Side-chain changes in a nanobody directed at the bacterial ribonuclease P protein component

The starting design was a 119-residue nanobody (VHH) modelled against the protein component of bacterial ribonuclease P. It sat across strands of the target and the neighbouring helices and loops, on a surface rich in basic side chains, and made contact mainly through CDR2 and CDR3.

Target sequence: MKSAPRPDRILPSRESYAFPKSLRLLKRAEFVNLKSSRRRFHTDHFILVFKSNELGTQRLGLSVSKRTGSAVRRNRMKRLLRECFRLHRPEFPAGCDTLIIGKRFEPCINLRLVEQEIESIIVSAQ

Starting design: QVQLVESGGGLVQPGGSLRLSCAASGSSFSILEMGWYRQAPGEQRESVASMSDRGRIKYADSVKGRFTISRDNAKNTVALQMNSLKPEDTAVYYCHAATWDELEYDHYWGQGTQVTVSS

A model of the two together, with the target as the first chain:
Amino acid sequence: MKSAPRPDRILPSRESYAFPKSLRLLKRAEFVNLKSSRRRFHTDHFILVFKSNELGTQRLGLSVSKRTGSAVRRNRMKRLLRECFRLHRPEFPAGCDTLIIGKRFEPCINLRLVEQEIESIIVSAQ
Amino acid sequence: QVQLVESGGGLVQPGGSLRLSCAASGSSFSILEMGWYRQAPGEQRESVASMSDRGRIKYADSVKGRFTISRDNAKNTVALQMNSLKPEDTAVYYCHAATWDELEYDHYWGQGTQVTVSS
């Protein structure tokens, strides 16, 4: 990827493998376009929305609003969701934008819980 | 803004039934989830039942098999049929709606309706 960090200084940690901007939904219009998608699925803590794109790549958008919690809590949730996407990318729908909406923060939310909830949806959404 | 109007609470004997109803109104909104929470004195508000706009239903373990949630997405209404009521079901019951508008996931609450199960 052209925007990947310089690799000789990157340690094998989640924070060292930055999520490239080319895989992120960044524009408000892109988020709004996903709002109408019929491919919308609920879990206990998240809503996943999928929409085919014309890019031939998978992209991830996150909607974790200020109402979900403090900045620290929101950033932790975003980090967990990005890590889940990175670790399980082949299981996400090919050629699709994926939007993940955080419904609420709870202290029980960790990577295992995120993986369980997200995997239950991305397998069935194929 | 979403306004929630609840009805159907009251006093019943153990083993009795009640039906709670809630209608959502307000300006332009997209309601993705509706449901019911309850709060007994001195306790935290807890989820009782919820239903998404895609038909996903969840019940608290303590009410499974006794309570039934139903939802009319076109009318933005939700109802809770409560059967085989027990004294531990005594609480204020709150209608809940969650929306996603302007990229914000928001929660709205009704005023609450008292349910009392007592002999």

Residues are numbered sequentially along each chain, not by an antibody scheme. In the binder's CDR3, Trp100, Leu103 and Tyr105 covered a hydrophobic patch that included target Phe31, Ile47, Leu99 and Ile101. Around it, binder Glu33, Asp53, Asp101, Glu102 and Asp106 formed salt bridges with target Lys103, Arg40, Lys35, Arg28 and Arg67, respectively. CDR2 ran along the target from Arg38 to Asp44. All structures and outcomes described here were predicted by computation, and none was tested in the laboratory. Each step was made on, and compared with, the best design up to that point, termed the baseline.

Step 1. The changes were R54L, R56Q and Y105W. Binder Arg54 had hydrogen-bonded to the backbone of target Arg38 while lying against the like-charged Arg40. Binder Arg56 had contacted target His42, Thr43 and Asp44, and Tyr105 had rested on target Ile47, Ile101 and Lys103. Predicted affinity rose, and the variant became the baseline. Leu54 stayed against target Arg40, Gln56 kept a hydrogen bond to the backbone of target His42 and met Phe41, and Trp105 added a hydrogen bond to the backbone of target Lys103. That bond, or less positive charge facing a basic surface, may have helped, but the contributions were not separated.

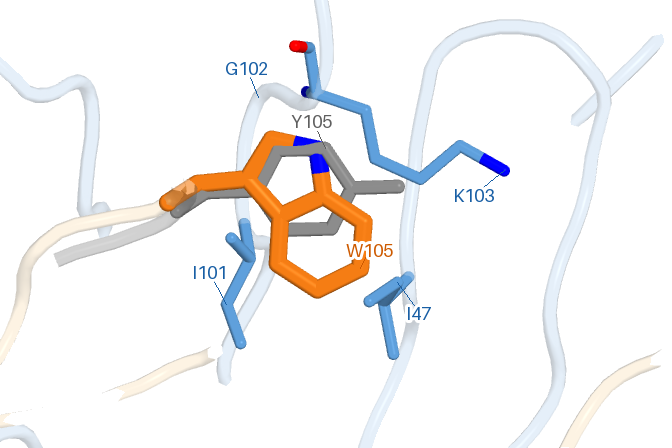
Y105W, with the old side chain in gray, the new one in orange, and target Ile47, Ile101, Gly102 and Lys103 in blue. Throughout, dashed lines are the polar contacts of just the one model drawn; the text follows the consensus of the predictions, so the two can differ.

Step 2. S30A and L32I were made in CDR1, where Ser30 had rested against target Lys35 and Leu32 had only grazed target Arg40 and His42. Computed binding went down, and the baseline was kept. Ala30 had no lasting contact, Ile32 leaned on target Arg40, and binder Glu33 and Asp106 lost packing against target Lys103 and Arg67. Loss of the serine contact, or a shift caused by the β-branched isoleucine, could have been responsible.

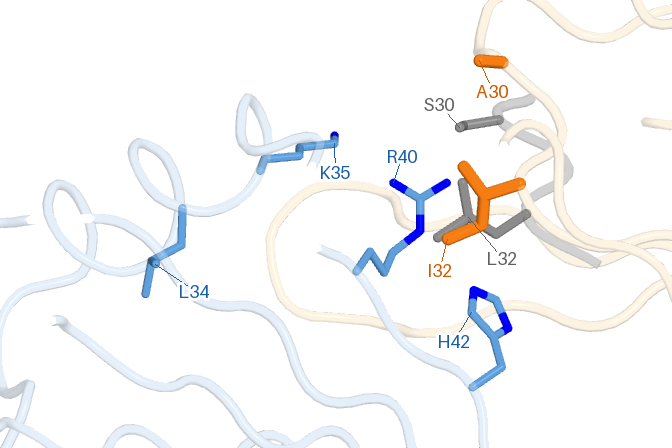
S30A and L32I beside target Leu34, Lys35, Arg40 and His42.

Step 3. S30R, D53S and L103F were combined. Ser30 had touched target Lys35, Asp53 had formed a salt bridge with target Arg40, and Leu103 had lain on target Phe31. The set was predicted to be severely damaging and was discarded. The variant could not be placed reliably on the target, so its contacts were unknown. Removing a salt bridge while bringing an arginine near a target lysine plausibly worsened the charge match.

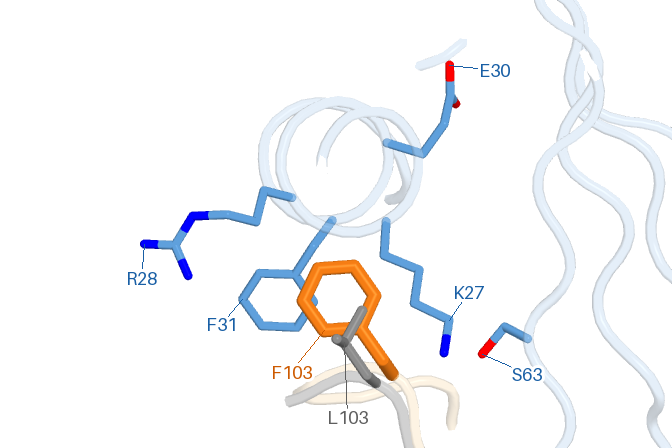
L103F, superimposed on the earlier design's pose, near target Arg28, Phe31 and Ser63.

Step 4. D53Q and Q56I altered CDR2. Asp53 had paired with target Arg40, while Gln56 had touched target Phe41 and hydrogen-bonded to the His42 backbone. Predicted affinity fell sharply, leaving the baseline in place. No dependable binding geometry emerged. Glutamine lacks the charge for a salt bridge and the isoleucine side chain cannot hydrogen-bond, so either change could have loosened the loop's hold.

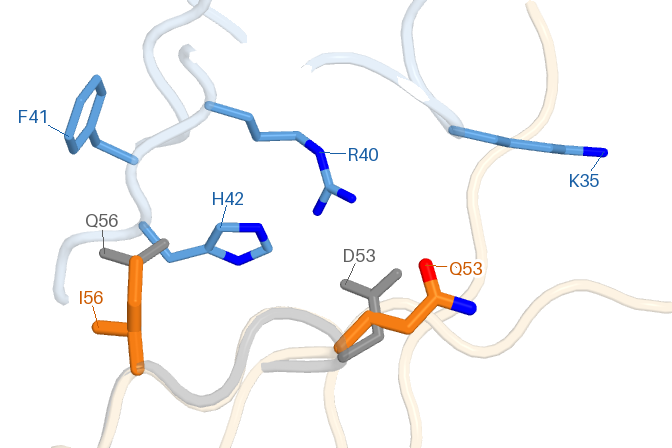
D53Q and Q56I, laid onto the earlier design's pose, with target Lys35, Arg40, Phe41 and His42.

Step 5. L54E and W100V replaced a leucine that had lain against target Arg40 and a tryptophan that had covered target Phe31, Leu34 and Ile101. Computed binding went down steeply, and neither change was kept. The modelled complex was too uncertain to interpret. Valine was probably too small to span the hydrophobic patch, although a cost from the glutamate could not be excluded.

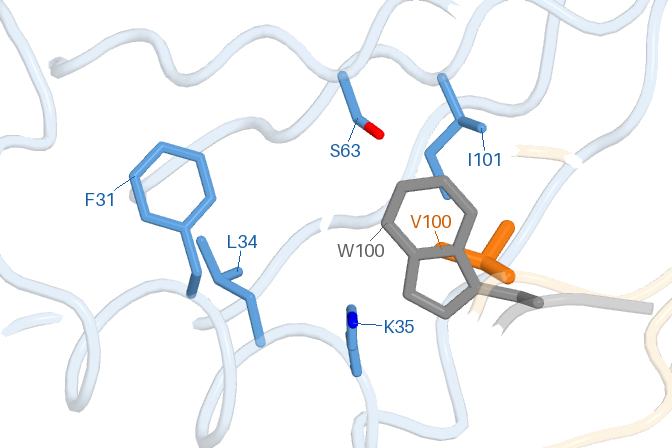
W100V among target Phe31, Leu34, Lys35, Ser63 and Ile101.

Step 6. D53Q was paired with D106W. The binder's aspartates had formed salt bridges with target Arg40 and Arg67, respectively. The pair was predicted to be highly damaging, and the baseline stood. The variant had no well-defined position on the target, possibly because both CDR2 and CDR3 had given up an acidic partner for a target arginine.

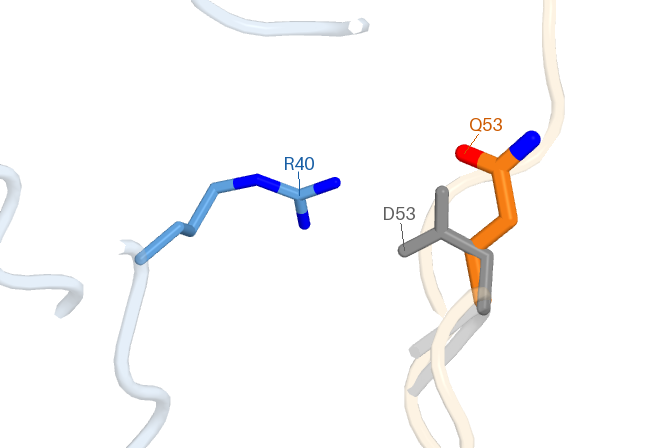
D53Q, overlaid on the earlier design's pose, next to target Arg40.

Step 7. The changes were L32I, D53E and L103I. Leu32 had brushed target Arg40 and His42, Asp53 had paired with target Arg40, and Leu103 had contacted target Phe31. Predicted affinity fell far below that of the baseline, which was retained. No trustworthy arrangement was obtained. Because every change preserved charge or hydrophobicity, side-chain length or branching appeared to matter at one or more of these sites.

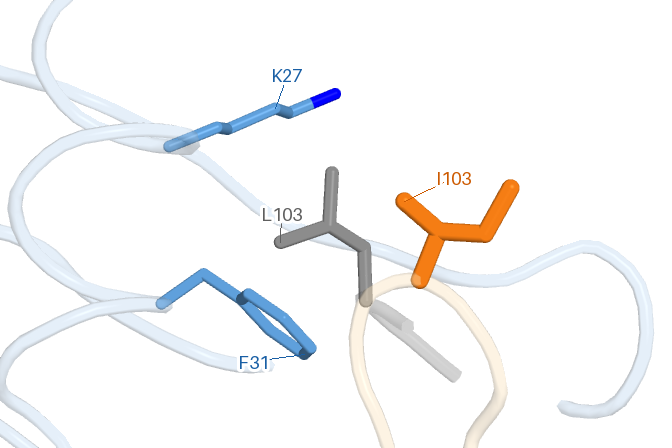
L103I, placed on the earlier design's pose, with target Lys27 and Phe31.

Step 8. K58R and E102Q were introduced. Lys58 in CDR2 had formed a salt bridge with target Asp44, whereas Glu102 in CDR3 had no persistent contact in this baseline. The pair was predicted to be advantageous and was carried forward. Arg58 kept the salt bridge and also reached target Thr43 and the His42 backbone, despite approaching the like-charged target Lys103. Gln102 remained without a partner. The broader guanidinium group may have fitted this edge of the site better, but an indirect effect of E102Q was also possible.

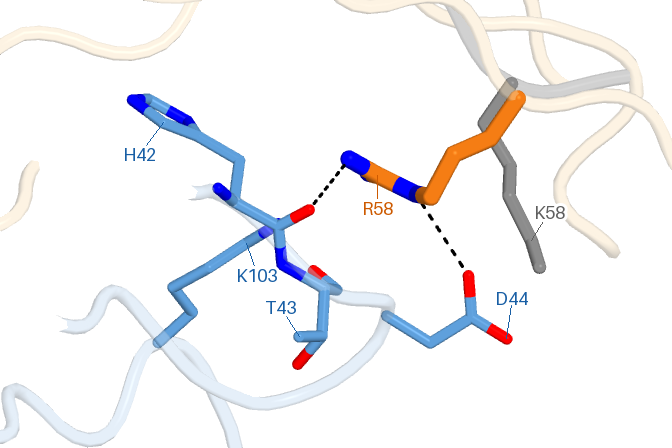
K58R with target His42, Thr43, Asp44 and Lys103.

Step 9. L32E and L54Q put polar side chains where Leu32 had contacted target Leu34, Lys35 and Arg40, and Leu54 had lain on that same arginine. Computed binding went down by a wide margin, and the variant was dropped. Glu32 nevertheless gained a salt bridge with target Arg40 and a hydrogen bond to His42, and Gln54 bonded to the backbone of target Arg40. Meanwhile, binder Trp100 shifted away from target Phe31. The new polar contacts perhaps failed to repay the cost of shedding water and losing nonpolar packing.

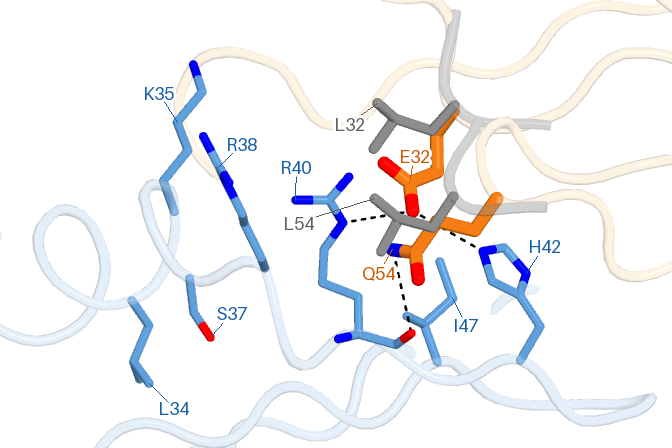
L32E and L54Q near target Leu34, Lys35, Arg40 and His42.

Step 10. L54R and L103G were made together. Leu54 had touched target Arg40, and Leu103 had nestled against Arg28, Phe31 and Val32 on a target helix. The combination was predicted to be strongly damaging and was not adopted. Its placement on the target was unresolved. Glycine would remove the side-chain packing on the helix and make CDR3 more flexible, a plausible cause that this step did not separate from the returning arginine.

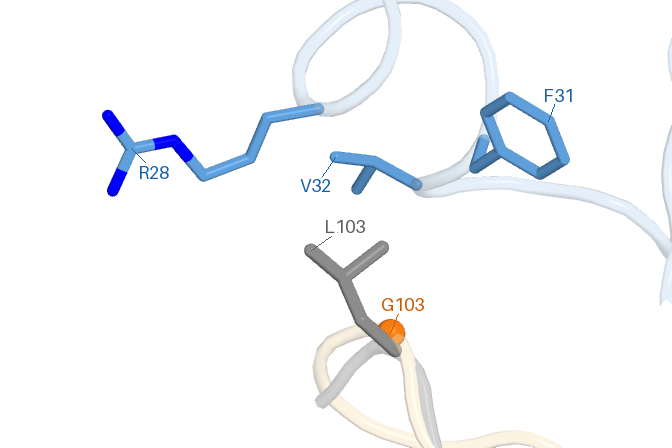
L103G, superimposed on the earlier design's pose, facing target Arg28, Phe31 and Val32.

Step 11. F29I in CDR1 accompanied H107D in CDR3. The backbone of Phe29 had hydrogen-bonded to target Lys35, and His107 had made only glancing contact with target Lys103. Predicted affinity fell greatly, so the baseline was unchanged. No reliable complex was modelled, and the sparse earlier contacts did not explain so large a loss. Phe29 may have supported the shape of CDR1 from within.

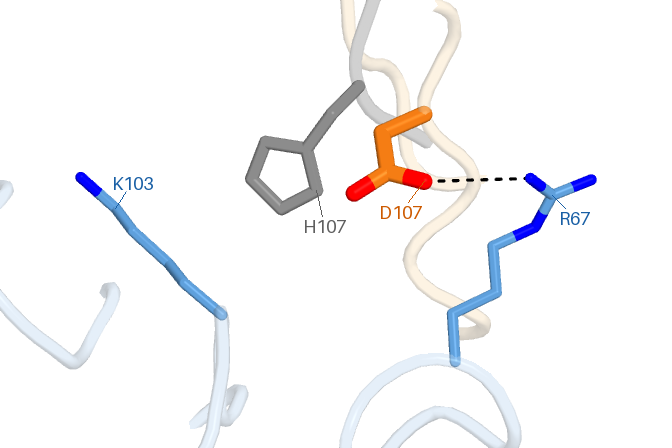
H107D with target Arg67 and Lys103.

Step 12. A98G and H107N lay at opposite ends of CDR3. Ala98 had made no sustained contact, and His107 had skimmed target Lys103. Computed binding went up, and this design became the baseline. Gly98 stayed clear of the target, while Asn107 hydrogen-bonded to the backbone of target Lys103 and the binder's framework Tyr37 gained a hydrogen bond to target Arg104. The amide may have secured the end of the loop, and the glycine may have let it settle differently.

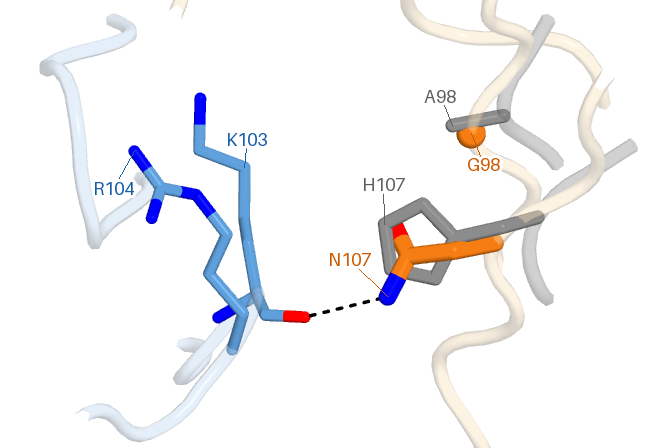
A98G and H107N with target Lys103 and Arg104.

Step 13. L54R was combined with D101Y. Leu54 had rested on target Arg38 and Arg40, and Asp101 had scarcely reached target Lys35. The changes were predicted to be tolerated, with no clear gain, and the baseline was kept. Arg54 hydrogen-bonded to the target backbone at Lys35 and Ser37 but lay near the positive Arg40, while Tyr101 found no stable partner. Bonding and repulsion may have cancelled. The result suggested that L103G had been the main liability in step 10, although the baselines differed.

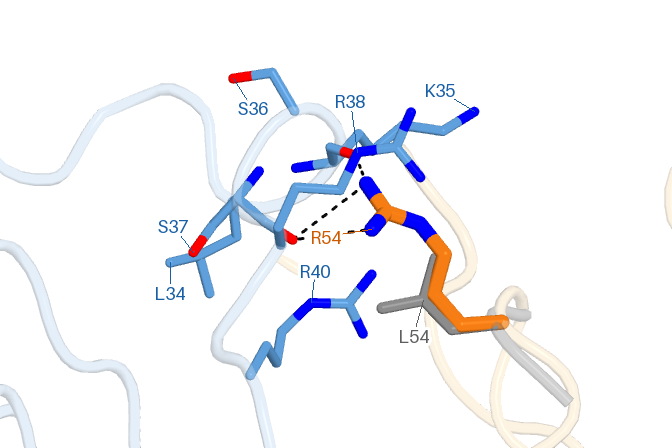
L54R alongside target Lys35, Ser37, Arg38 and Arg40.

Step 14. The changes were L32F and W100S. Leu32 had lain against target Arg40, and Trp100 had contacted target Lys35, Ser63 and Ile101. A large fall in predicted affinity ruled the variant out, and its orientation on the target could not be established. As in step 5, loss of the large indole ring was a likely cause, though the bulkier Phe32 might also have crowded the interface.

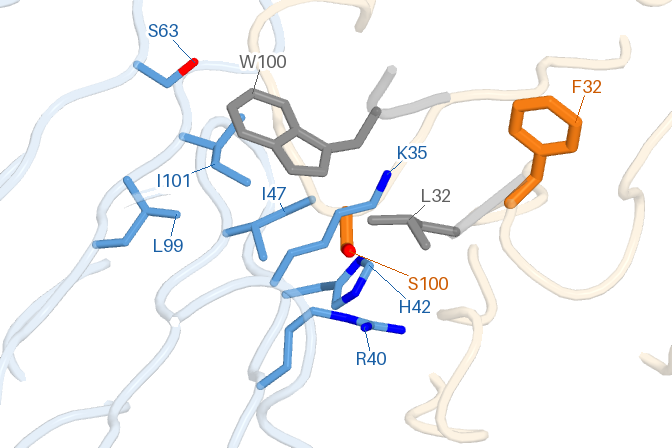
L32F and W100S, laid onto the earlier design's pose, with target Lys35, Arg40, Ser63 and Ile101.

Step 15. Q56W and L103F introduced aromatic rings. Gln56 had contacted target Phe41 and His42, while Leu103 had lain on target Arg28 and Phe31 with its backbone bonded to target Ser63. Computed binding was essentially unchanged, and neither change was carried forward. Trp56 kept the hydrogen bond to the backbone of target His42 and extended over Thr43 and Asp44. Phe103 retained the backbone bond but lost the helix packing. Gains and losses may have balanced, and L103F alone now seemed unlikely to explain step 3.

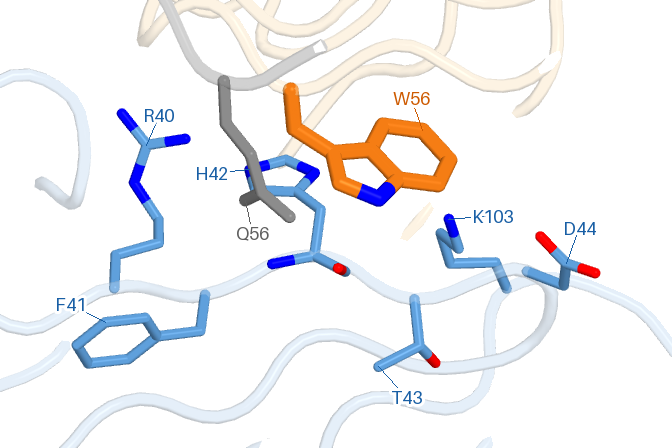
Q56W beside target Phe41, His42, Thr43 and Asp44.

Step 16. R58S was made with L103W. Arg58 had touched target Thr43 and formed a salt bridge with Asp44, close to target Lys103, and Leu103 had contacted target Arg28, Phe31 and Ser63. Predicted affinity stayed about level, and the baseline was retained. Ser58 no longer engaged the target, whereas Trp103 lay against target Arg28, Ser63 and Leu99 and kept the backbone hydrogen bond. Either the tryptophan compensated for the lost salt bridge, or Arg58, with a like charge nearby, had contributed little overall.

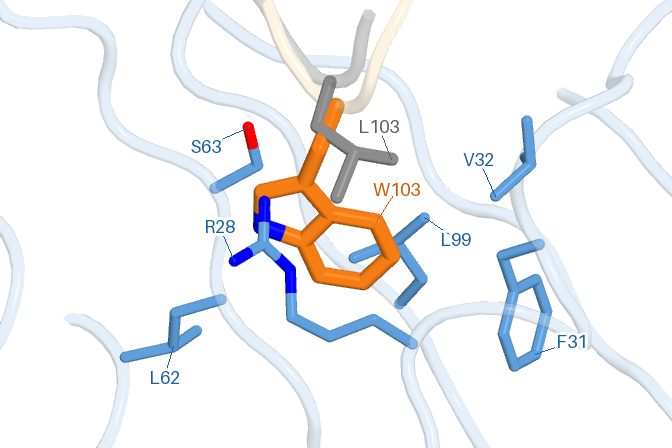
L103W among target Arg28, Phe31, Ser63 and Leu99.

The best design was that of step 12, which carried R54L, R56Q, K58R, A98G, E102Q, Y105W and H107N. Its computed binding was far better than that of the starting design, and its interface was modelled with confidence.

Final design: QVQLVESGGGLVQPGGSLRLSCAASGSSFSILEMGWYRQAPGEQRESVASMSDLGQIRYADSVKGRFTISRDNAKNTVALQMNSLKPEDTAVYYCHAGTWDQLEWDNYWGQGTQVTVSS

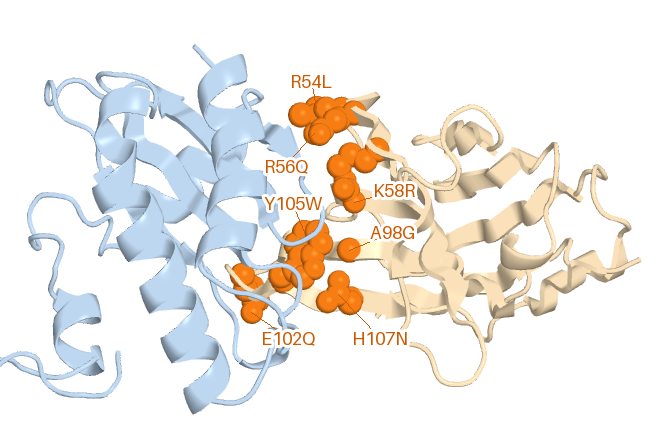
The whole final complex, with the target in pale blue, the binder in pale orange and side chains that differ from the start as orange spheres.

Overall, the predictions favored large nonpolar CDR3 side chains over the target's hydrophobic patch: Trp100 against target Lys35, Ser63 and Ile101, Trp105 against target Ile47, Ile101 and Lys103, and Leu103 against target Arg28 and Phe31. Phenylalanine and tryptophan were also tolerated at binder position 103. Around this core they favored acidic partners for basic residues, with binder Glu33, Asp53 and Asp106 facing target Lys103, Arg40 and Arg67. They also favored side chains able to hydrogen-bond to the target backbone, such as glutamine or tryptophan at binder position 56 and asparagine at 107. Leucine was preferred at binder position 32, position 54 accepted leucine or arginine, and arginine at 58 suited target Asp44 without appearing essential.

The predictions argued against shrinking binder Trp100, replacing Asp53 even with glutamate, putting glycine at position 103, exchanging Leu32 and Leu54 together for polar residues, and combining F29I with H107D. Each of these changes was made alongside others, so the cautions for individual positions remain inferences.